# Editing a minibinder against a DUF2325 domain-containing protein

Target, a DUF2325 domain-containing protein from Bacillaceae: MNNTKKTIAIIGGDNKRTIEKLAKREGVNVLHHDGHVKGGGNRTLYKKYVRKADVVIILQGACCHESMYAMKDLCNVYSKPIDYQEGRGITGAFSKAVTLLSA

Starting design, an 89-residue minibinder: DSSFVRRFDIRDPREALRYMRRVMRAMARRLPDRKSARLYREVTEDGRIHYDLYVYDRGRYHYMLFDPEYGLHVLSRELARLLERAIRQ

Here is the predicted structure of the unmutated complex.
């Protein structure tokens, strides 16, 4: 495998530009979704994110409960580390992600 | 952090679908609304077939996921009991 760059999935928040800038600084790939549910949920996209991600972070203050529960279930199925950032703190979310990647 | 997950090493999509349909029908007979048990088929970007069974029962979701790479996973004790019965029939 020639791609050694880790991937984090972040669910919640709407500051995608800042999230992508921080991902570049940390040298990781990011998959981001704002955590809002439209009409039937986001199961297919969330499954794709969980399968691709090395770790998952939920912004609890910026993610609906249905999305949070779906991601928790999917991470259990695919054995992906998951952690929760209180509020909307993107810097804190990246700190938790780096910690999970190091474990 | 109370999560229930049980894995069954079933990798054949046809076998998985047969069992999941039996579970879906068994749950649907117990529900006030049969449409509260729904089974979905998805073909992923890499061409593999997934099945998802959702059951909504009085404010709770029960979930089963089939992914041929990972097996058949059940995230509810009730669905796990029904799946065990379906496999042994």
């Amino acid at each position: 495998m020639n791609n050694t760059k880790k991937t984090i999935a972040i669910i919640g928040g709407d500051n995608k530009r800042t999230i992508e800038k921080l991902a570049k600084r940390e040298g990781v790939n990011v998959l981001h979704h704002d955590g809002h549910v439209k009409g039937g949920g986001n199961r297919t996209l969330y499954k794709k994110y969980v399968r691709k991600a090395d770790v998952v972070i939920i912004l609890q203050g910026a993610c609906c409960h249905e999305s949070m529960y779906a991601m928790k279930d999917l991470c259990n199925v695919y054995s992906k580390p998951i952690d929760y950032q209180e509020g909307r703190g993107i810097t804190g979310a990246f700190s938790k992600a780096v910690t999970l990647l190091s474990a | 952090d109370s999560s229930f997950v049980r894995r069954f090493d079933i990798r054949d999509p046809r076998e998985a679908l047969r069992y999941m349909r039996r579970v879906m029908r068994a749950m649907a007979r117990r529900l006030p609304d049969r449409k509260s048990a729904r089974l979905y088929r998805e073909v992923t970007e890499d061409g593999r077939i997934h099945y998802d069974l959702y059951v909504y029962d009085r404010g709770r979701y029960h979930y089963m996921l089939f992914d041929p790479e990972y097996g058949l996973h059940v995230l509810s004790r009730e669905l796990a009991r029904l799946l065990e019965r379906a496999i042994r029939q």

The site was a largely helical surface of the target, with basic Arg43, Lys47 and Arg51 on one stretch and Asp73, Asn76, Val77 and Tyr78 on another. The binder approached it with several β-strands and nearby loops. All structures and changes in binding described here came from computational prediction, not measurement.

## E42T/D52M/E69Y

The first mutant, E42T/D52M/E69Y, was a far poorer predicted binder than the starting design. The binder's Glu42 and Asp52, on neighbouring strands, had both formed salt bridges with target Lys47, while its loop residue Glu69 only grazed target Arg51. The mutant could not be placed reliably. Leaving the lysine without these acidic partners was a plausible cause.

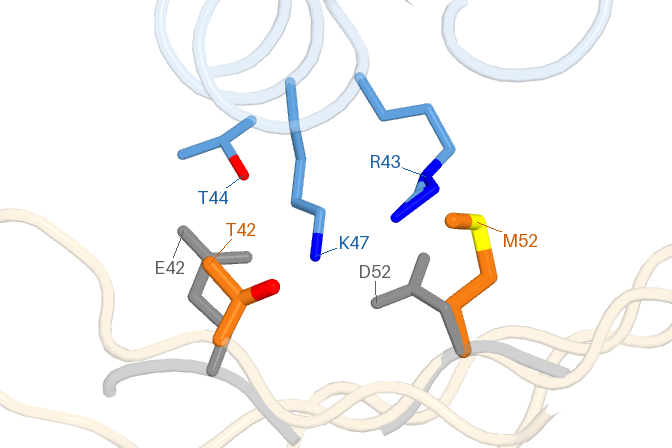
D52M and E42T beside target Arg43, Thr44 and Lys47, with old side chains in gray, new ones in orange and target residues in blue. In every panel, a dashed line is a polar contact in that particular model; a bond that most other predictions lack is treated as absent in the text.

## D1E/E45D/D52F

D1E/E45D/D52F also gave a much poorer predicted binder, with no dependable pose. The binder's Asp1 and Glu45 lay in loops, brushing target Lys72 and Lys48, and both edits preserved their charge. D52F was the likelier culprit, since it replaced a carboxylate paired with target Lys47 by a bulky nonpolar ring.

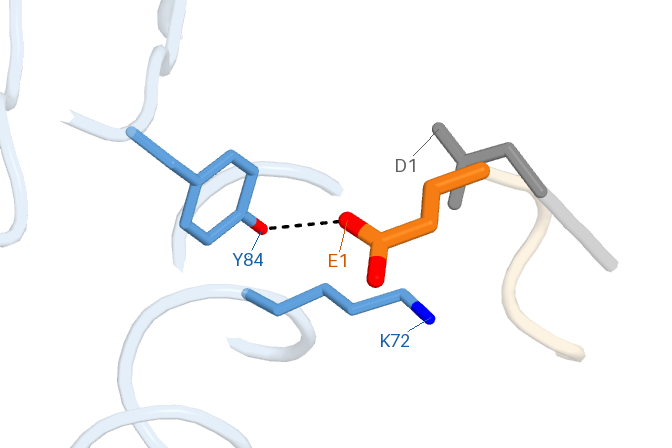
D1E with target Lys72 and Tyr84.

## E42Y

E42Y alone made a better predicted binder and became the current lead. In place of the salt bridge, the binder's Tyr42 hydrogen-bonded to target Lys47 and packed against both that lysine and Thr44. Tyrosine probably suited this strand position because it offered a broad surface as well as a polar group.

Binder Asp52 kept its salt bridge and gained a hydrogen bond to target Thr44. The binder's Ser3 and Val5 also engaged target Asp73, although its Leu65 and Leu75 lost some packing.

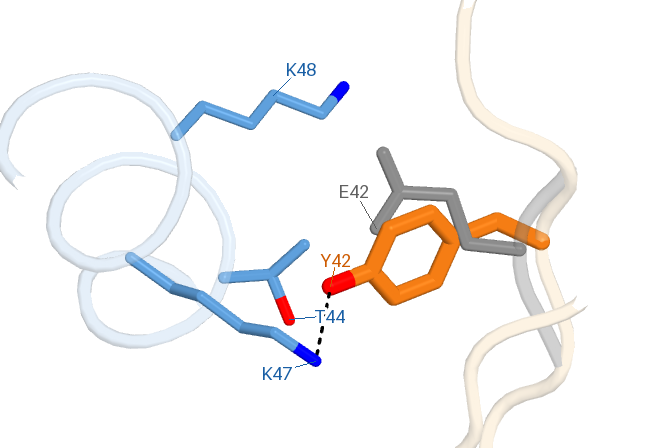
E42Y with target Thr44, Lys47 and Lys48.

## S3G/V5I/Y70V

Adding S3G/V5I/Y70V produced a better predicted binder again, and all three edits were kept. In the binder's N-terminal loop, Gly3 used its backbone to hydrogen-bond to target Asp73, the partner of the former serine. The longer Ile5 retained valine's packing against target Asp73 and Asn76 and also reached Val77. On the fifth strand, binder Val70 lay against target Tyr78 as the tyrosine had. The added hydrophobic contact may have helped, but no edit was tested separately.

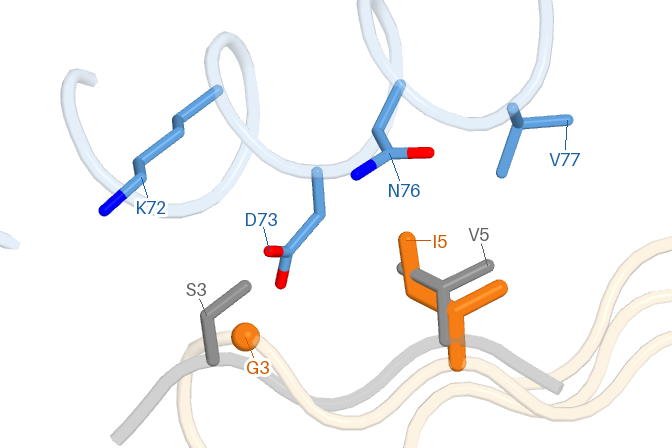
V5I and S3G with target Lys72, Asp73, Asn76 and Val77.

## Y42E/V70Y/H73Y

The Y42E/V70Y/H73Y mutant was a far poorer predicted binder than the current lead. Binder Glu42 recovered its salt bridge with target Lys47, and the tyrosines at binder positions 70 and 73 still packed against target Tyr78 and Val77. The losses lay elsewhere: binder Ile5 left target Asp73, and the hydrogen bonds from binder Asp52 to target Thr44 and from the binder's Phe66 backbone to Lys47 disappeared. The restored ion pair apparently could not make up for a looser overall fit.

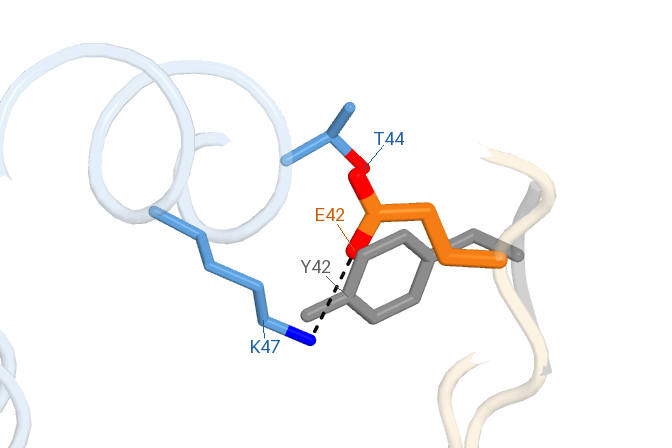
Y42E with target Thr44 and Lys47.

## I5E/Y61Q/L65S

With I5E/Y61Q/L65S, predicted binding became much poorer and the pose uncertain. The binder's Ile5 had covered a patch that included target Val77. On its fourth strand, Tyr61 had rested on target Gly40 and hydrogen-bonded to the backbone of Gly39 and Gly40, while Leu65 made only light contact. Making all three polar probably removed too much packing surface.

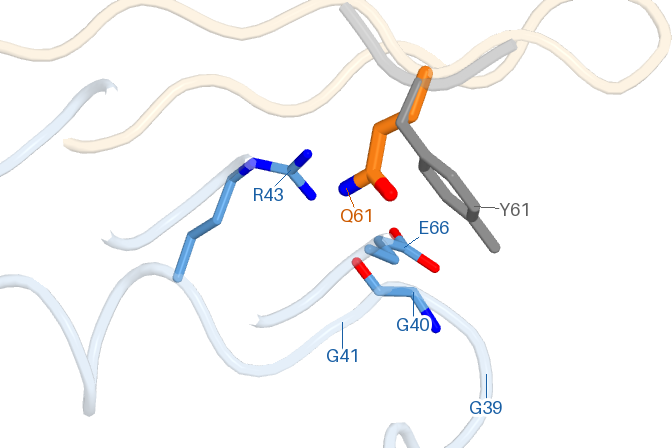
Y61Q with target Gly39, Gly40, Gly41, Arg43 and Glu66.

## S2N/E45D/L65H

S2N/E45D/L65H yielded a far poorer predicted binder that sat differently on the target. All three binder positions had been in marginal contact. Now Asn2 brushed target Lys72 instead of Tyr69, Asp45 formed a salt bridge with target Lys48, and His65 packed against and hydrogen-bonded to target Arg43. These contacts belonged to another pose, so they were not simply additions to the existing interface.

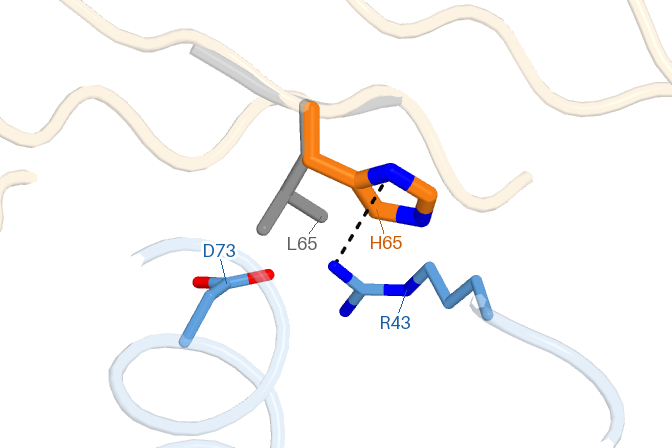
L65H with target Arg43 and Asp73.

## E45H/D46E/E69S

E45H/D46E/E69S was likewise a much poorer predicted binder and had no reliable pose. The binder's loop residues Glu45 and Asp46 had only skirted target Lys52 and Arg51, and its Glu69 had no consistent partner. Those contacts did not explain the result, although losing negative charge near a basic surface may have contributed.

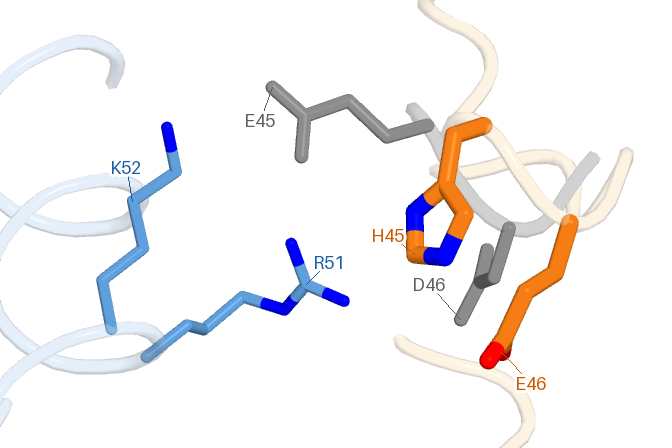
E45H and D46E with target Arg51 and Lys52.

## T44S/E45W/Y63L

T44S/E45W/Y63L left the design a far poorer predicted binder, again without a credible placement. The binder's Thr44 and Glu45 had been peripheral, but its Tyr63, on the fourth strand, had packed against target Arg43. Aromatic rings can lie favorably along arginine side chains, and leucine may have been an inadequate substitute here. The bulky tryptophan could also have interfered.

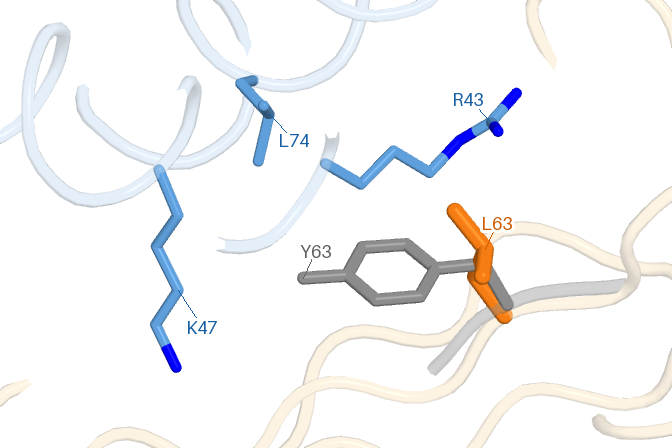
Y63L with target Arg43, Lys47 and Leu74.

## D52L/Y61L/L75E

A much poorer predicted binder resulted from D52L/Y61L/L75E, and its pose was unresolved. Leucine could reproduce neither the bonds from binder Asp52 to target Thr44 and Lys47 nor those from binder Tyr61 to the target backbone. L75E also put an acid in a binder loop near target Asp73. Suspicion again fell on the loss of Asp52, though the edits could not be separated.

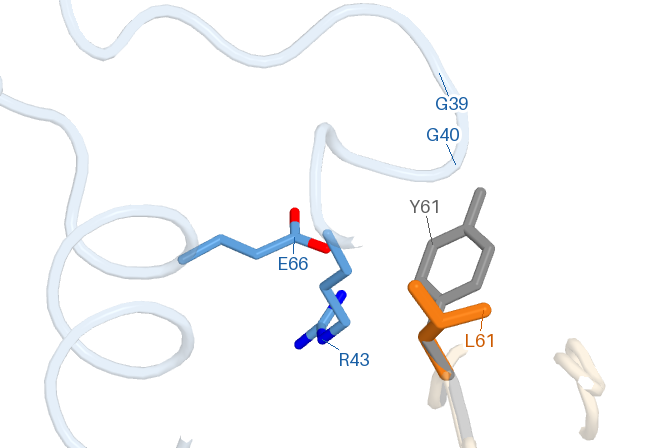
Y61L with target Gly39, Gly40, Arg43 and Glu66.

## S2P/T44D/Y61F

S2P/T44D/Y61F was a better predicted binder and replaced the current lead. Binder Pro2 packed against target Tyr69, which serine had scarcely reached. On the binder's second strand, Asp44 turned a glancing contact with target Arg51 into packing and a salt bridge. Binder Phe61 gave up tyrosine's hydrogen bonds but lay against both target Gly40 and Arg43, suggesting that the hydroxyl was dispensable.

Binder Glu45 also paired with Arg51, while the binder's Tyr42 and Leu65 gained packing against target Lys48 and Lys47, respectively. The benefit could have come from several of these changes.

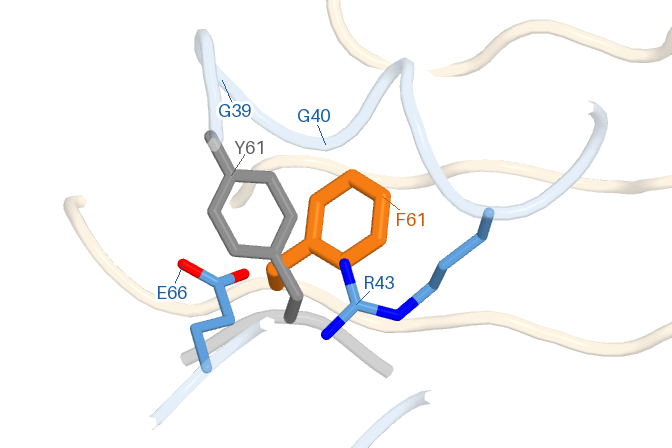
Y61F with target Gly39, Gly40, Arg43 and Glu66.

## H50M/L65E/D67Y

The H50M/L65E/D67Y mutant proved a far poorer predicted binder, with no trustworthy pose. Binder His50 had hydrogen-bonded to target Lys47 and packed against it and Arg51, and binder Leu65 had also flanked the lysine. Binder Asp67 had linked the two stretches of the site through a salt bridge to Arg51 and a hydrogen bond to target Tyr78. The edits probably dismantled this central network.

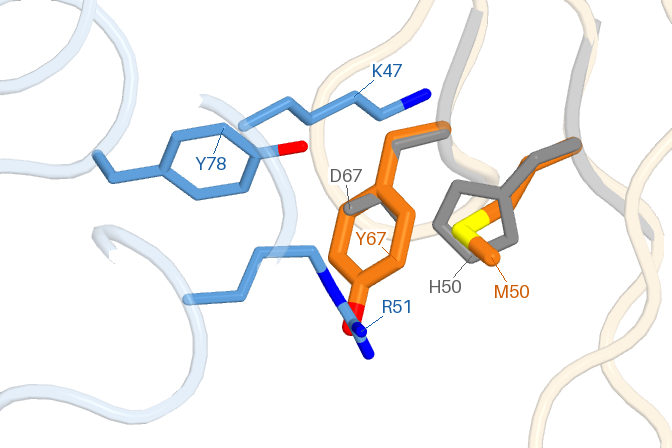
D67Y and H50M with target Lys47, Arg51 and Tyr78.

## Y51V/D52K/F66I

Y51V/D52K/F66I made a much poorer predicted binder that could not be positioned with confidence. The binder's Tyr51 had hardly met target Lys47, and its Phe66 had bonded to that lysine through the backbone. D52K put a positive charge where an acid had paired with Lys47, so repulsion was a likely cause. Removing two aromatic side chains might also have disturbed the binder's sheet.

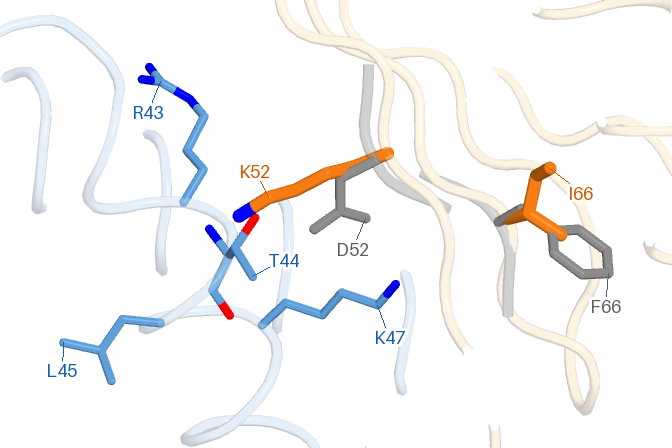
D52K and F66I with target Arg43, Thr44, Leu45 and Lys47.

## H50I

The single edit H50I gave a far poorer predicted binder. On the binder's third strand, Ile50 still packed against target Lys47 but lost histidine's hydrogen bond to it and the contact with target Arg51. Binder Glu45 lost its salt bridge to Arg51, and binder Arg48 came close to that like charge. The binder's Pro2 and Gly3 also lost their contacts, despite some new packing by its Leu65 and Leu75. Histidine's flat, polar ring therefore seemed to help seat the whole interface.

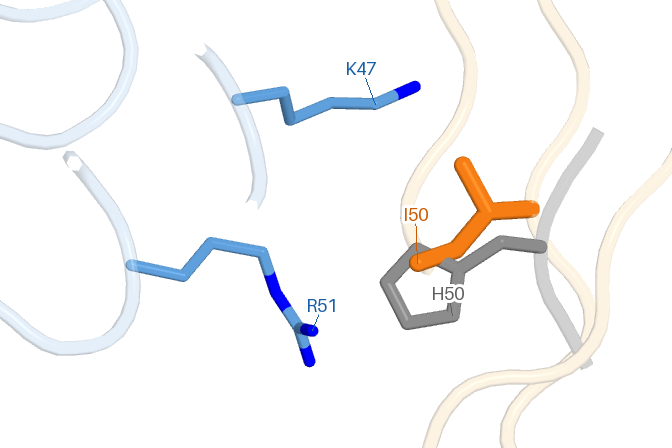
H50I with target Lys47 and Arg51.

## Y42W/F61L/H73I

Y42W/F61L/H73I created a better predicted binder, which became the current lead. Binder Trp42 lacked tyrosine's hydrogen bond but packed across target Thr44, Lys47 and Lys48, probably because its broad ring suited the nonpolar parts of those side chains. Binder Leu61 kept the contacts with target Gly40 and Arg43, binder Ile73 offered a hydrophobic partner to target Val77 in place of histidine, and binder Asp52 gained packing against target Thr44.

Individual contributions were unknown. However, leucine was accepted at position 61 here, which strengthened the case against the other edits in D52L/Y61L/L75E.

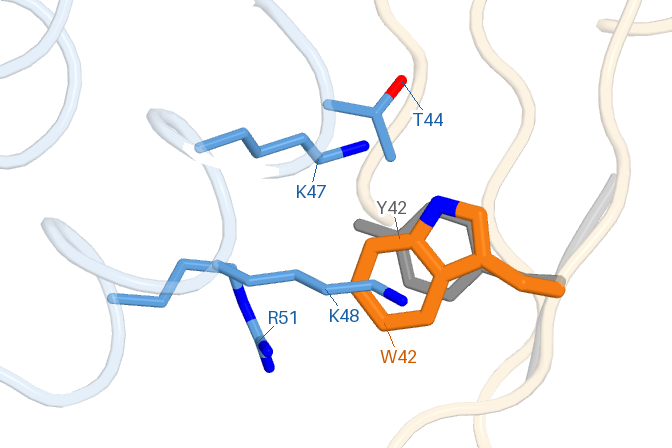
Y42W with target Thr44, Lys47, Lys48 and Arg51.

## D52E/L61K/V70I

D52E/L61K/V70I was a far poorer predicted binder and lacked a reliable pose. Glutamate preserved the charge of binder Asp52, but its extra length may have spoiled the fit to target Thr44 and Lys47. L61K placed a positive charge beside target Arg43, and V70I enlarged the side chain facing target Tyr78. Any of these could have contributed.

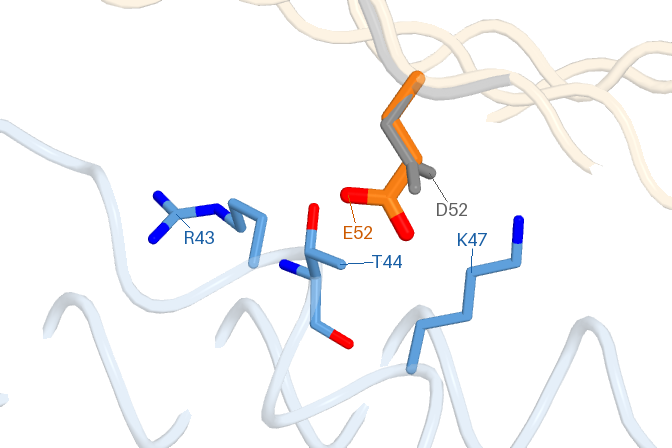
D52E with target Arg43, Thr44 and Lys47.

## The final design

The best design was the mutant obtained with Y42W/F61L/H73I, which differed from the start by S2P/S3G/V5I/E42W/T44D/Y61L/Y70V/H73I. It was a far better predicted binder than the starting design, and its interface was modelled with confidence.

Final sequence: DPGFIRRFDIRDPREALRYMRRVMRAMARRLPDRKSARLYRWVDEDGRIHYDLYVYDRGRLHYMLFDPEVGLIVLSRELARLLERAIRQ

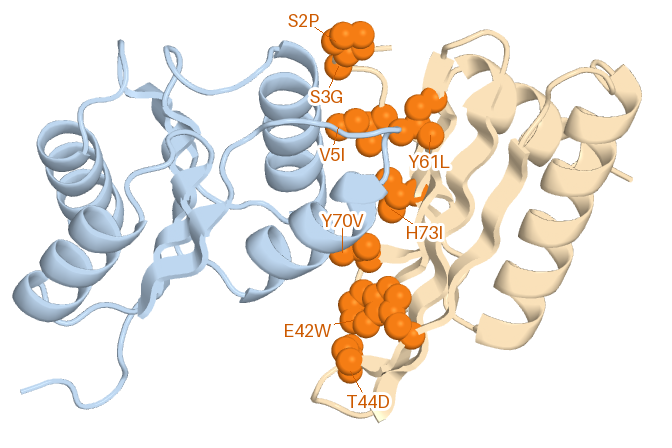
The final complex, with the target in pale blue, the binder in pale orange and side chains that differ from the start as orange spheres.

## What this target wants from a binder

The predictions favored a mixture of polar bonds and packing around target Lys47 and Arg51. On the binder, this meant a short acid at position 52, histidine at 50, a large aromatic at 42, and aspartates at 44 and 67 facing the arginine. The effects of Tyr42 and His50 were isolated by single edits, whereas the other preferences were inferred from combinations.

Around this centre, the predictions favored nonpolar binder side chains: Pro2 on target Tyr69, Ile5 and Ile73 on target Val77, Val70 on target Tyr78, and leucine or phenylalanine at 61 against target Gly40 and Arg43. Binder Tyr54 and Tyr63 also packed against Arg43, and binder Leu65 against Lys47.

The predictions argued against replacing binder Asp52, even with glutamate, and against making His50 aliphatic. They also disfavored combinations that put polar or charged residues at binder positions 5, 61 or 65, or that added positive charge facing the target's basic stretch.